The target was a KilA-N DNA-binding domain-containing protein from Pedobacter, possibly a single domain of it, with this sequence: MNEQNFVKVMENKEIQEDRVTDEMIMNRIYVLRGQKVMIDTDLARLYLIGDHKIRTILKKNSGRFPDDFMFSLNSEDELSLIRQDSELKHKSRRRASPIAFTEQGLSMLSGLLKSKQAIAVNIRIIRIFSLIRQILPDFPELYREMEQFKNSLLSSDH

The starting design was an 85-residue helical minibinder: GEHEVRVYAKFMSREMGVPEKYLLRVFRALARLEERGASNPENRRETIREIARVLRDFFLDHPEMLPQAVALLILGVRLVGLLAQ

Predicted starting complex, target first:
Amino acid sequence: MNEQNFVKVMENKEIQEDRVTDEMIMNRIYVLRGQKVMIDTDLARLYLIGDHKIRTILKKNSGRFPDDFMFSLNSEDELSLIRQDSELKHKSRRRASPIAFTEQGLSMLSGLLKSKQAIAVNIRIIRIFSLIRQILPDFPELYREMEQFKNSLLSSDH
Amino acid sequence: GEHEVRVYAKFMSREMGVPEKYLLRVFRALARLEERGASNPENRRETIREIARVLRDFFLDHPEMLPQAVALLILGVRLVGLLAQ
């Protein structure tokens, strides 16, 4: 591929930033430690940046990422991730432990992204997380109330 | 569109423990509401009736899943409200 064709390919990638769909994002949202997260390598792909750039950002800005903003996956986390996406079973065996970002971690990361593509995709990711938070009920409270109601009905049926 | 409907239905099925087919019906009704205009109260009422039919069918098929049926109702109502804004 000559230099002119390479430049056109890179320009087309930037022009296609609005082709990152909600599906591409939502398929990469996982639940780890009771929280919705996204993984560093998936984010790099969505942002169209090098695989190591997110880790470079983290090294330069470690004080911005408390443990509730980001964490490295332990063995239990990696098993949970594979249960949620079985394709990852073949990929995770021989690489550095993935880094998970929570909603607040993704928000902090947004201020450190530089490209138009990464910024636009990050805004869409944050909007999706916000929407999910708005539409999902308080499941622990709902399930507790419904379980109490169900138990009341079963006692009445005697 | 239909692609996005399937993505949301799959995600919410996993999150709520509701079979995907009922969520597909809810999200399709919401997509139609968006196309017709969610600011129109009659369109919203028609959509709520569609969601109520989904809820009825879900409960008849799965009477043991009352918490999930209530969660499906809450989801549908919240999304109608968000589309109306």

The site was a largely nonpolar surface running from target M26 and I29, across I132, I135, L136 and P137, to L142 and M146, with charged residues such as target E23 and K36 alongside. The binder initially met it with helices 1 and 4. All structures, and all judgments of whether binding rose, fell or held, were computed rather than measured.

The first variant, A71S in helix 4, gave a predicted loss against the starting design. Binder A71 had only grazed target P137, F139 and L142. Serine adds a hydroxyl near these nonpolar side chains, but the variant could not be placed reliably on the target, so the cause remained unclear.

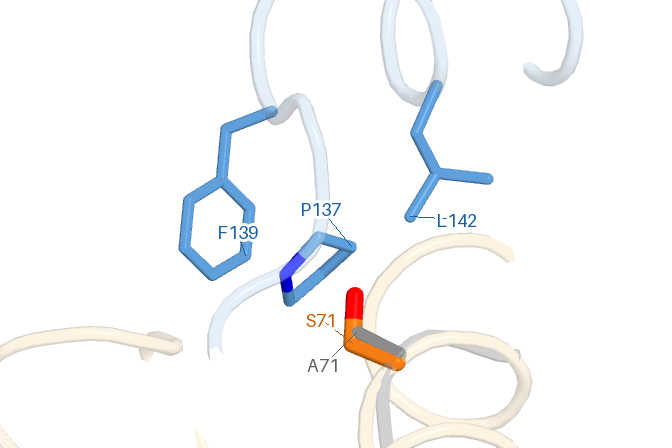
A71S laid onto the earlier pose, with the old side chain gray, the new one orange, and target P137, F139 and L142 blue. The close-ups each come from a single predicted structure, whose polar contacts are dashed; the discussion ignores those that don't recur across predictions.

I74M, also in helix 4, was disfavored by the calculation. The isoleucine had rested against target P137. A rigid, branched side chain may suit that ring better than flexible methionine, although there was no dependable model of the new complex to confirm it.

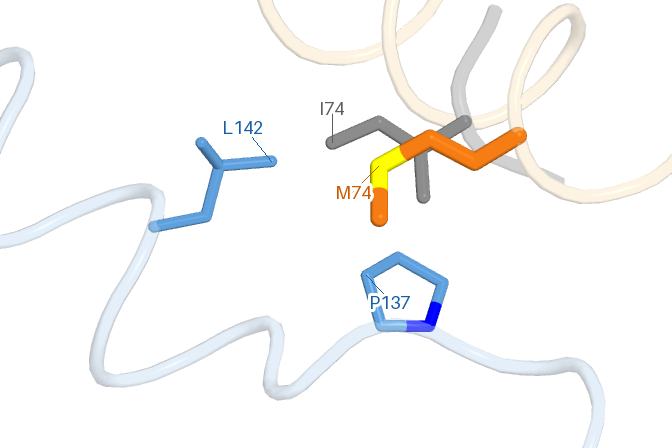
I74M beside target P137 and L142.

In helix 1, R14Y brought a predicted loss. The arginine had donated a hydrogen bond to the backbone of target I29. Tyrosine has a different reach and no positive charge, and where it would sit was uncertain.

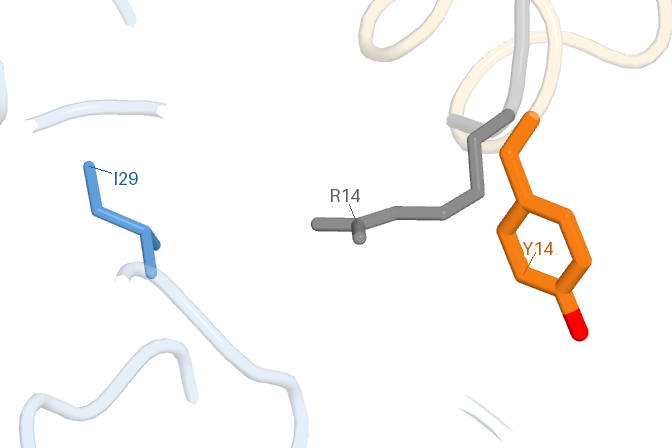
R14Y laid onto the earlier pose, near target I29.

The calculation also disfavored V70W. This helix 4 valine had lain against target L142 and M146. Tryptophan may have been too bulky for the space, but the modelled arrangement was too doubtful to show a clash.

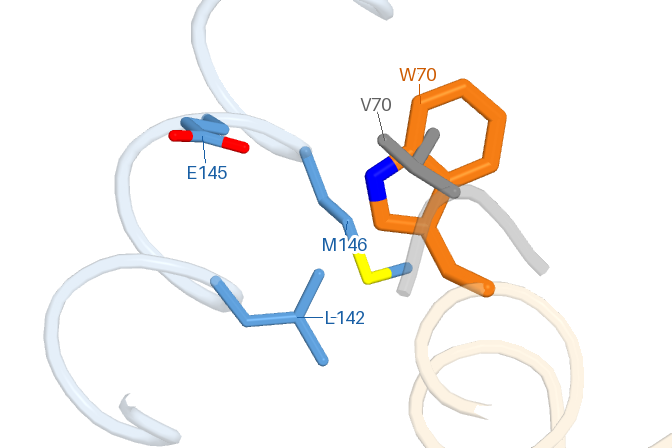
V70W with target L142, E145 and M146.

R14F produced a predicted loss as well, with no trustworthy binding geometry. A phenylalanine side chain cannot make the hydrogen bond that arginine had made to the backbone of target I29. Together with R14Y, this suggested that an aromatic ring was a poor replacement for a long, flexible donor.

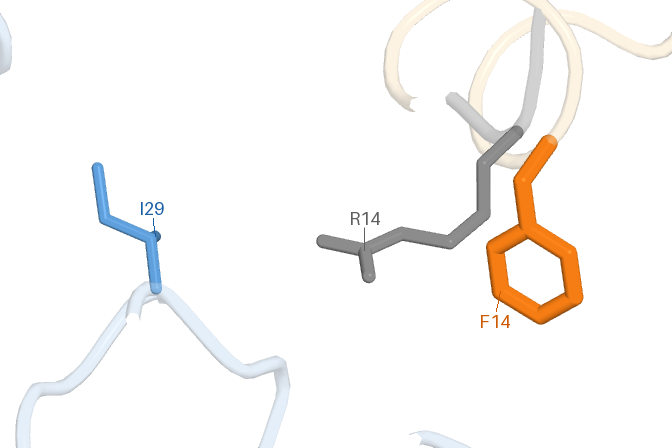
R14F superposed on the earlier pose, next to target I29.

L75F in helix 4 was predicted to weaken binding. The leucine had pressed against target I135, whereas the placement of the phenylalanine variant was unresolved. Both side chains are nonpolar, so size or shape was the likelier problem.

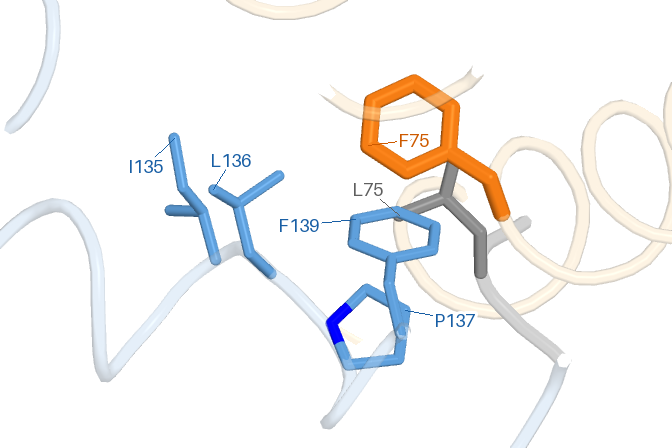
L75F among target I135, L136, P137 and F139.

The paired substitutions L55A and L75M gave a predicted gain, and this variant replaced the start as the best design so far. Position 55, in helix 3, made no lasting contact with the target as either leucine or alanine. M75 kept the contact with target I135, where an unbranched chain might settle more easily. The contacts did not explain the gain, and neither substitution could be credited alone.

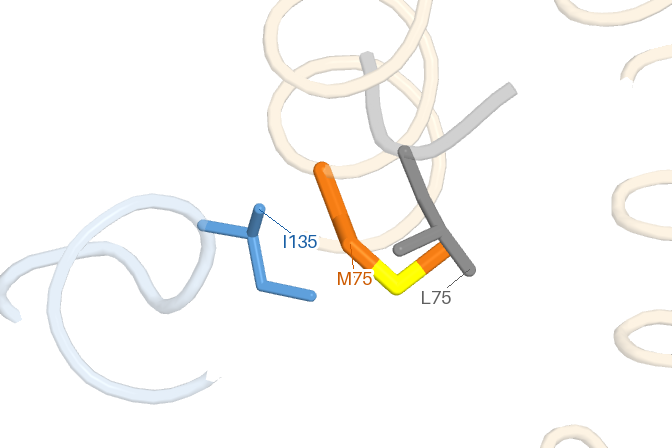
L75M against target I135.

On this new background, A71S was favored by the calculation and was carried forward. The alanine had touched target P137 and F139, while the serine touched only P137. Binder P67 lost target Y143, but helix 3 joined the interface: binder A55 and F59 met target F149, and binder R56 met target L153. The benefit plausibly came from this added surface. Since the same substitution had been disfavored in the starting design, its effect appeared to depend on the residues at binder positions 55, 75 or both.

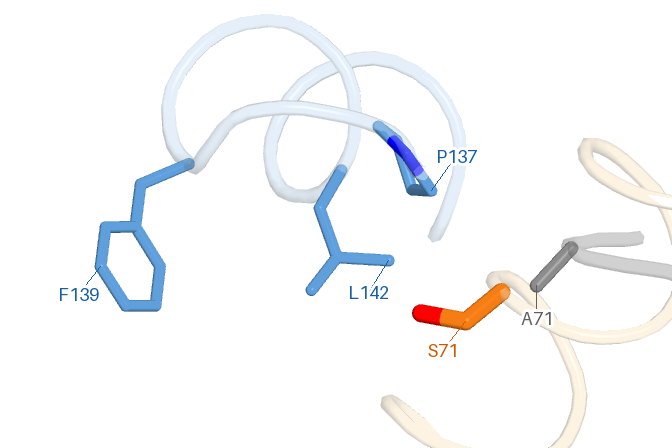
A71S near target P137, F139 and L142.

E15I in helix 1 produced a large predicted gain and was kept. The glutamate had lain along target K36 and formed a salt bridge with it, and the isoleucine retained only the packing. Nearby, binder F11 reached target I128, and binder R14 gained a hydrogen bond to the backbone of target N27 and contact with target Y30. Binder Y8 lost its hydrogen bond to target D22. Position 15 faced largely nonpolar surroundings, where stripping water from a carboxylate may have cost more than the salt bridge returned.

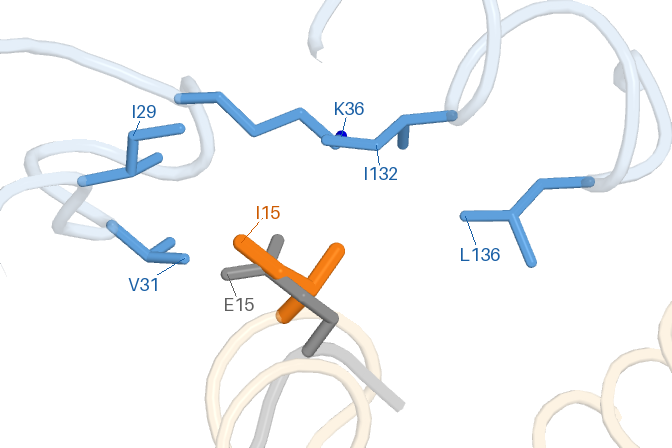
E15I with target I29, V31, K36, I132 and L136.

R56F in helix 3 was strongly disfavored by the calculation relative to the best design so far. The arginine had leaned on target L153, but the phenylalanine found no stable partner. The binder shifted, and although its P67 regained target Y143, its A55 and F59 left target F149, and F59 also left target L153. Arginine can pack through its long carbon stem while its tip stays in water, which may have suited this position better than a rigid ring.

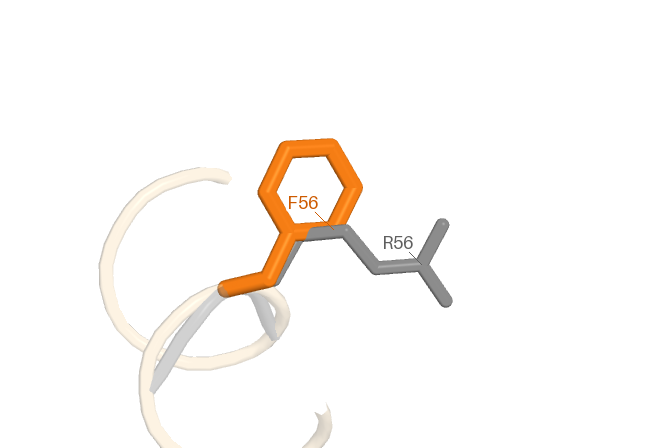
R56F with the old binder laid onto the new pose and no target residue near enough to draw.

Next door, A55F led to a predicted loss. The alanine had fitted against target F149, whereas the phenylalanine made no persistent contact. Binder R56 lost target L153, and binder F11 and M12 lost target I128 and I135, respectively. Leucine had also lacked contact here, so a small side chain may be what allowed helix 3 to approach.

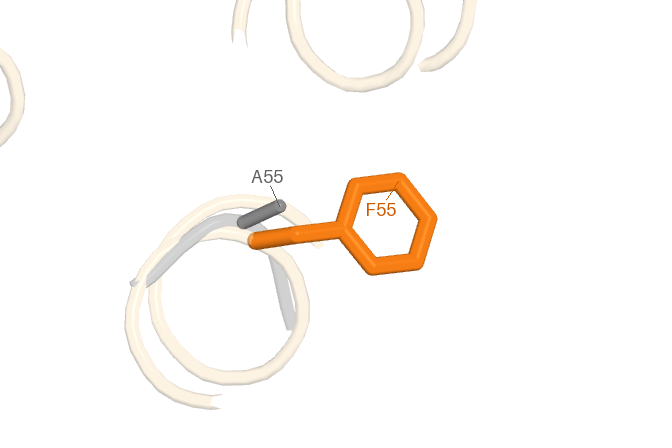
A55F with the old binder superposed on the new pose and no target residue within drawing range.

M16L in helix 1 left predicted binding essentially unchanged and was not adopted. Both side chains contacted target L136, which apparently accepted either of these similarly sized nonpolar groups.

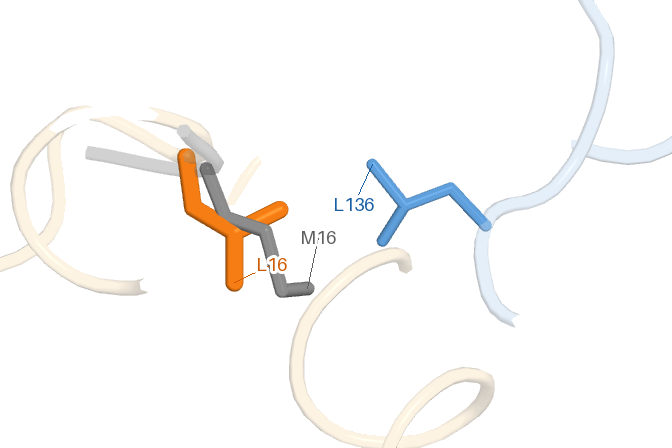
M16L beside target L136.

V7M was likewise neutral in the calculation, so valine stayed. In the best design so far, this helix 1 residue touched target E23, and the longer methionine also reached target M26. Binder P67 gained target L142 while binder F11 lost target I128, changes that may have offset one another.

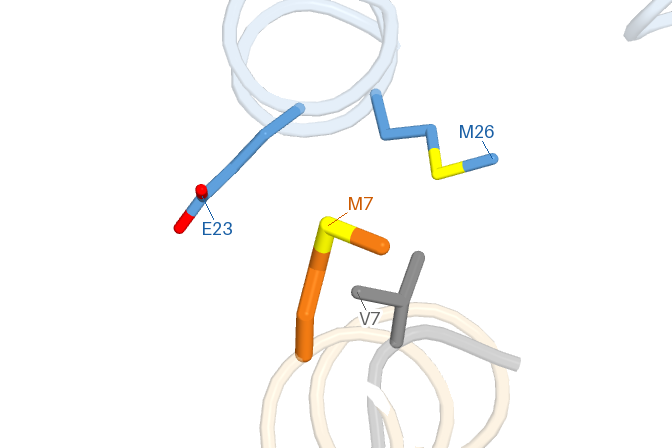
V7M with target E23 and M26.

A predicted loss followed M75I. The methionine had contacted target I135 and L136. Isoleucine kept both and added target P137, and binder R78 gained a hydrogen bond to the backbone of target I135. On helix 1, however, M12 and M16 lost target L136, and F11 lost target I128. The branched residue seemed to fit locally at the expense of the other helix.

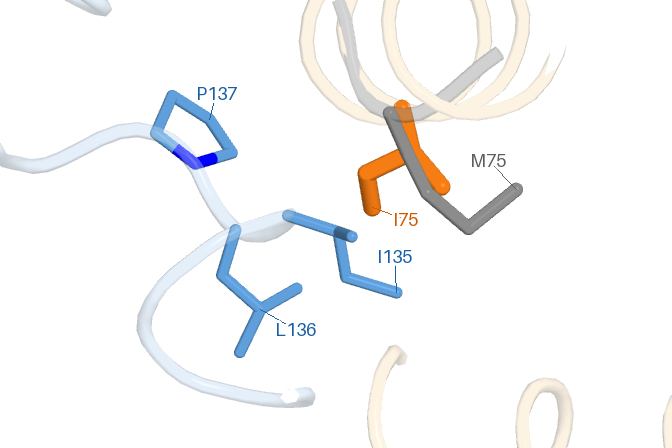
M75I against target I135, L136 and P137.

The calculation disfavored F11M combined with R14E. Binder F11 had covered target M26, I29, I128 and I132, and methionine held all but I128. Binder R14 had hydrogen bonded to the backbones of target N27, I29 and Q84. Glutamate gave up those bonds and the contact with target Y30, stayed against target Q84 and formed a salt bridge with target R83. Binder M12 and I15 picked up target I132, while binder M12 and L82 lost target I135 and Q134, respectively. The missing hydrogen bond donor fitted the earlier results at position 14, but either substitution could have contributed.

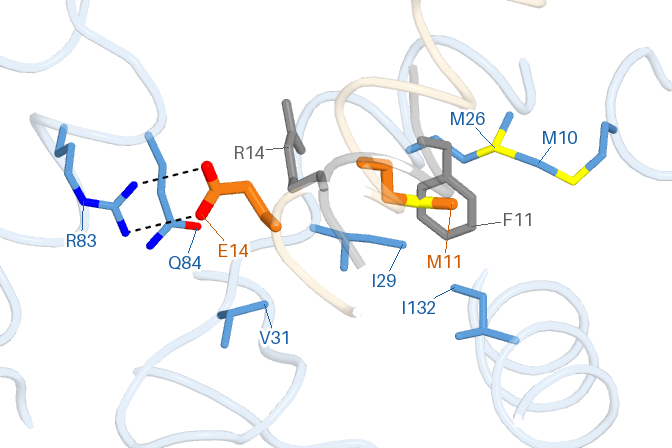
F11M and R14E with target residues including M26, I29, R83, Q84 and I132.

R78I in helix 4 resulted in a predicted loss. The arginine had hydrogen bonded to the backbones of target Q134 and L136, lain against target I135 and formed a salt bridge with target E141. Isoleucine offered only nonpolar contact with target I135 and P137. The binder moved, bringing its S71 into a hydrogen bond with target Y143 and its I74 onto target F139, but drawing its F11, A55 and R56 away from target I128, F149 and L153. The arginine's polar bonds probably helped set the binder's orientation.

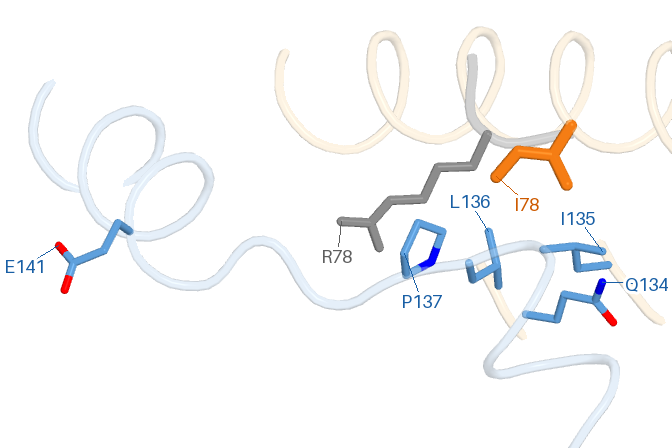
R78I near target Q134, I135, L136, P137 and E141.

Y8R with F11Q caused a large predicted loss. Binder Y8 had rested on target M26, which the arginine scarcely reached. The glutamine kept target M26 and hydrogen bonded to target N27 and the E23 backbone, but abandoned target I29, I128 and I132. Binder I15 took up target I29 and I132. Binder H3 and R14 lost hydrogen bonds to target E23 and Q84, respectively, and binder M12 lost target I135. The new polar bonds seemed a poor exchange for nonpolar packing, though the two substitutions were not separated.

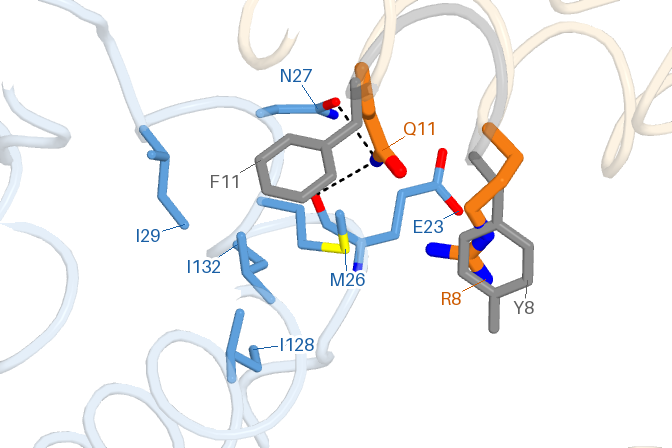
Y8R and F11Q with target E23, M26, N27, I29, I128 and I132.

Y8L made no appreciable predicted difference and was not kept. Leucine lay against target M26 as tyrosine had, suggesting that neither the ring nor its hydroxyl was essential.

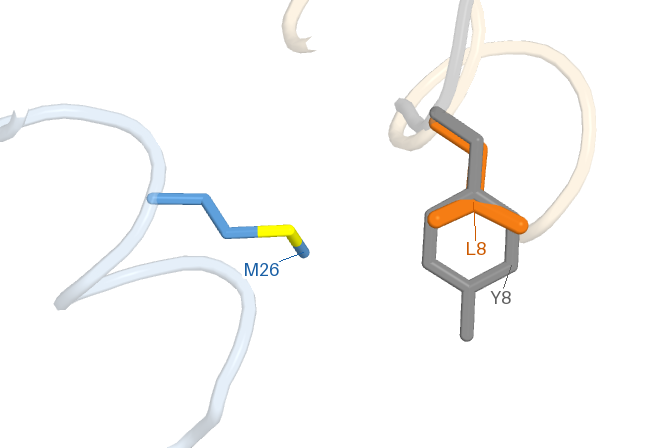
Y8L beside target M26.

The best design overall carried E15I, L55A, A71S and L75M, a large predicted gain over the start, and its interface was modelled with confidence: GEHEVRVYAKFMSRIMGVPEKYLLRVFRALARLEERGASNPENRRETIREIARVARDFFLDHPEMLPQAVSLLIMGVRLVGLLAQ

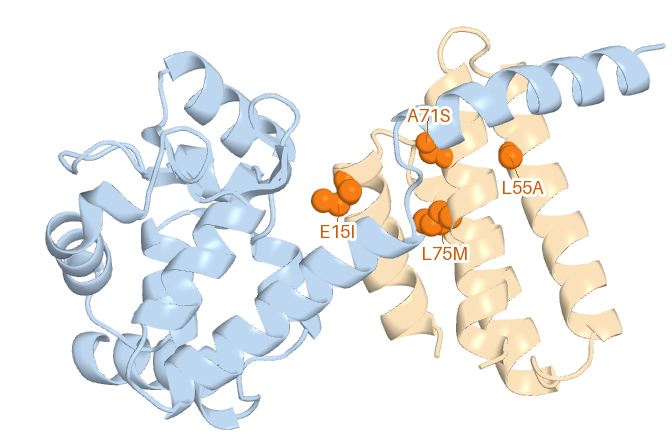
The final complex, with the target pale blue, the binder pale orange and the side chains that differ from the start as orange spheres.

Against this target, the predictions favored broad nonpolar packing supported by arginines that bonded to the target backbone. On binder helix 1, that meant F11 over target M26, I29, I128 and I132, R14 as the hydrogen bond donor, and isoleucine rather than glutamate at position 15. Positions 7, 8 and 16 tolerated the nonpolar alternatives tried. On helix 4, the preferred set was compact V70, S71 in the context of A55 and M75, branched I74, flexible M75 against target I135 and L136, and R78 bridging the target backbone and E141. On helix 3, small A55, long R56 and aromatic F59 covered target F149 and L153. The calculations argued against aromatic replacements at binder positions 14, 55, 56, 70 and 75, against removing R14 or R78, and against placing strongly polar side chains at positions 8 and 11 together.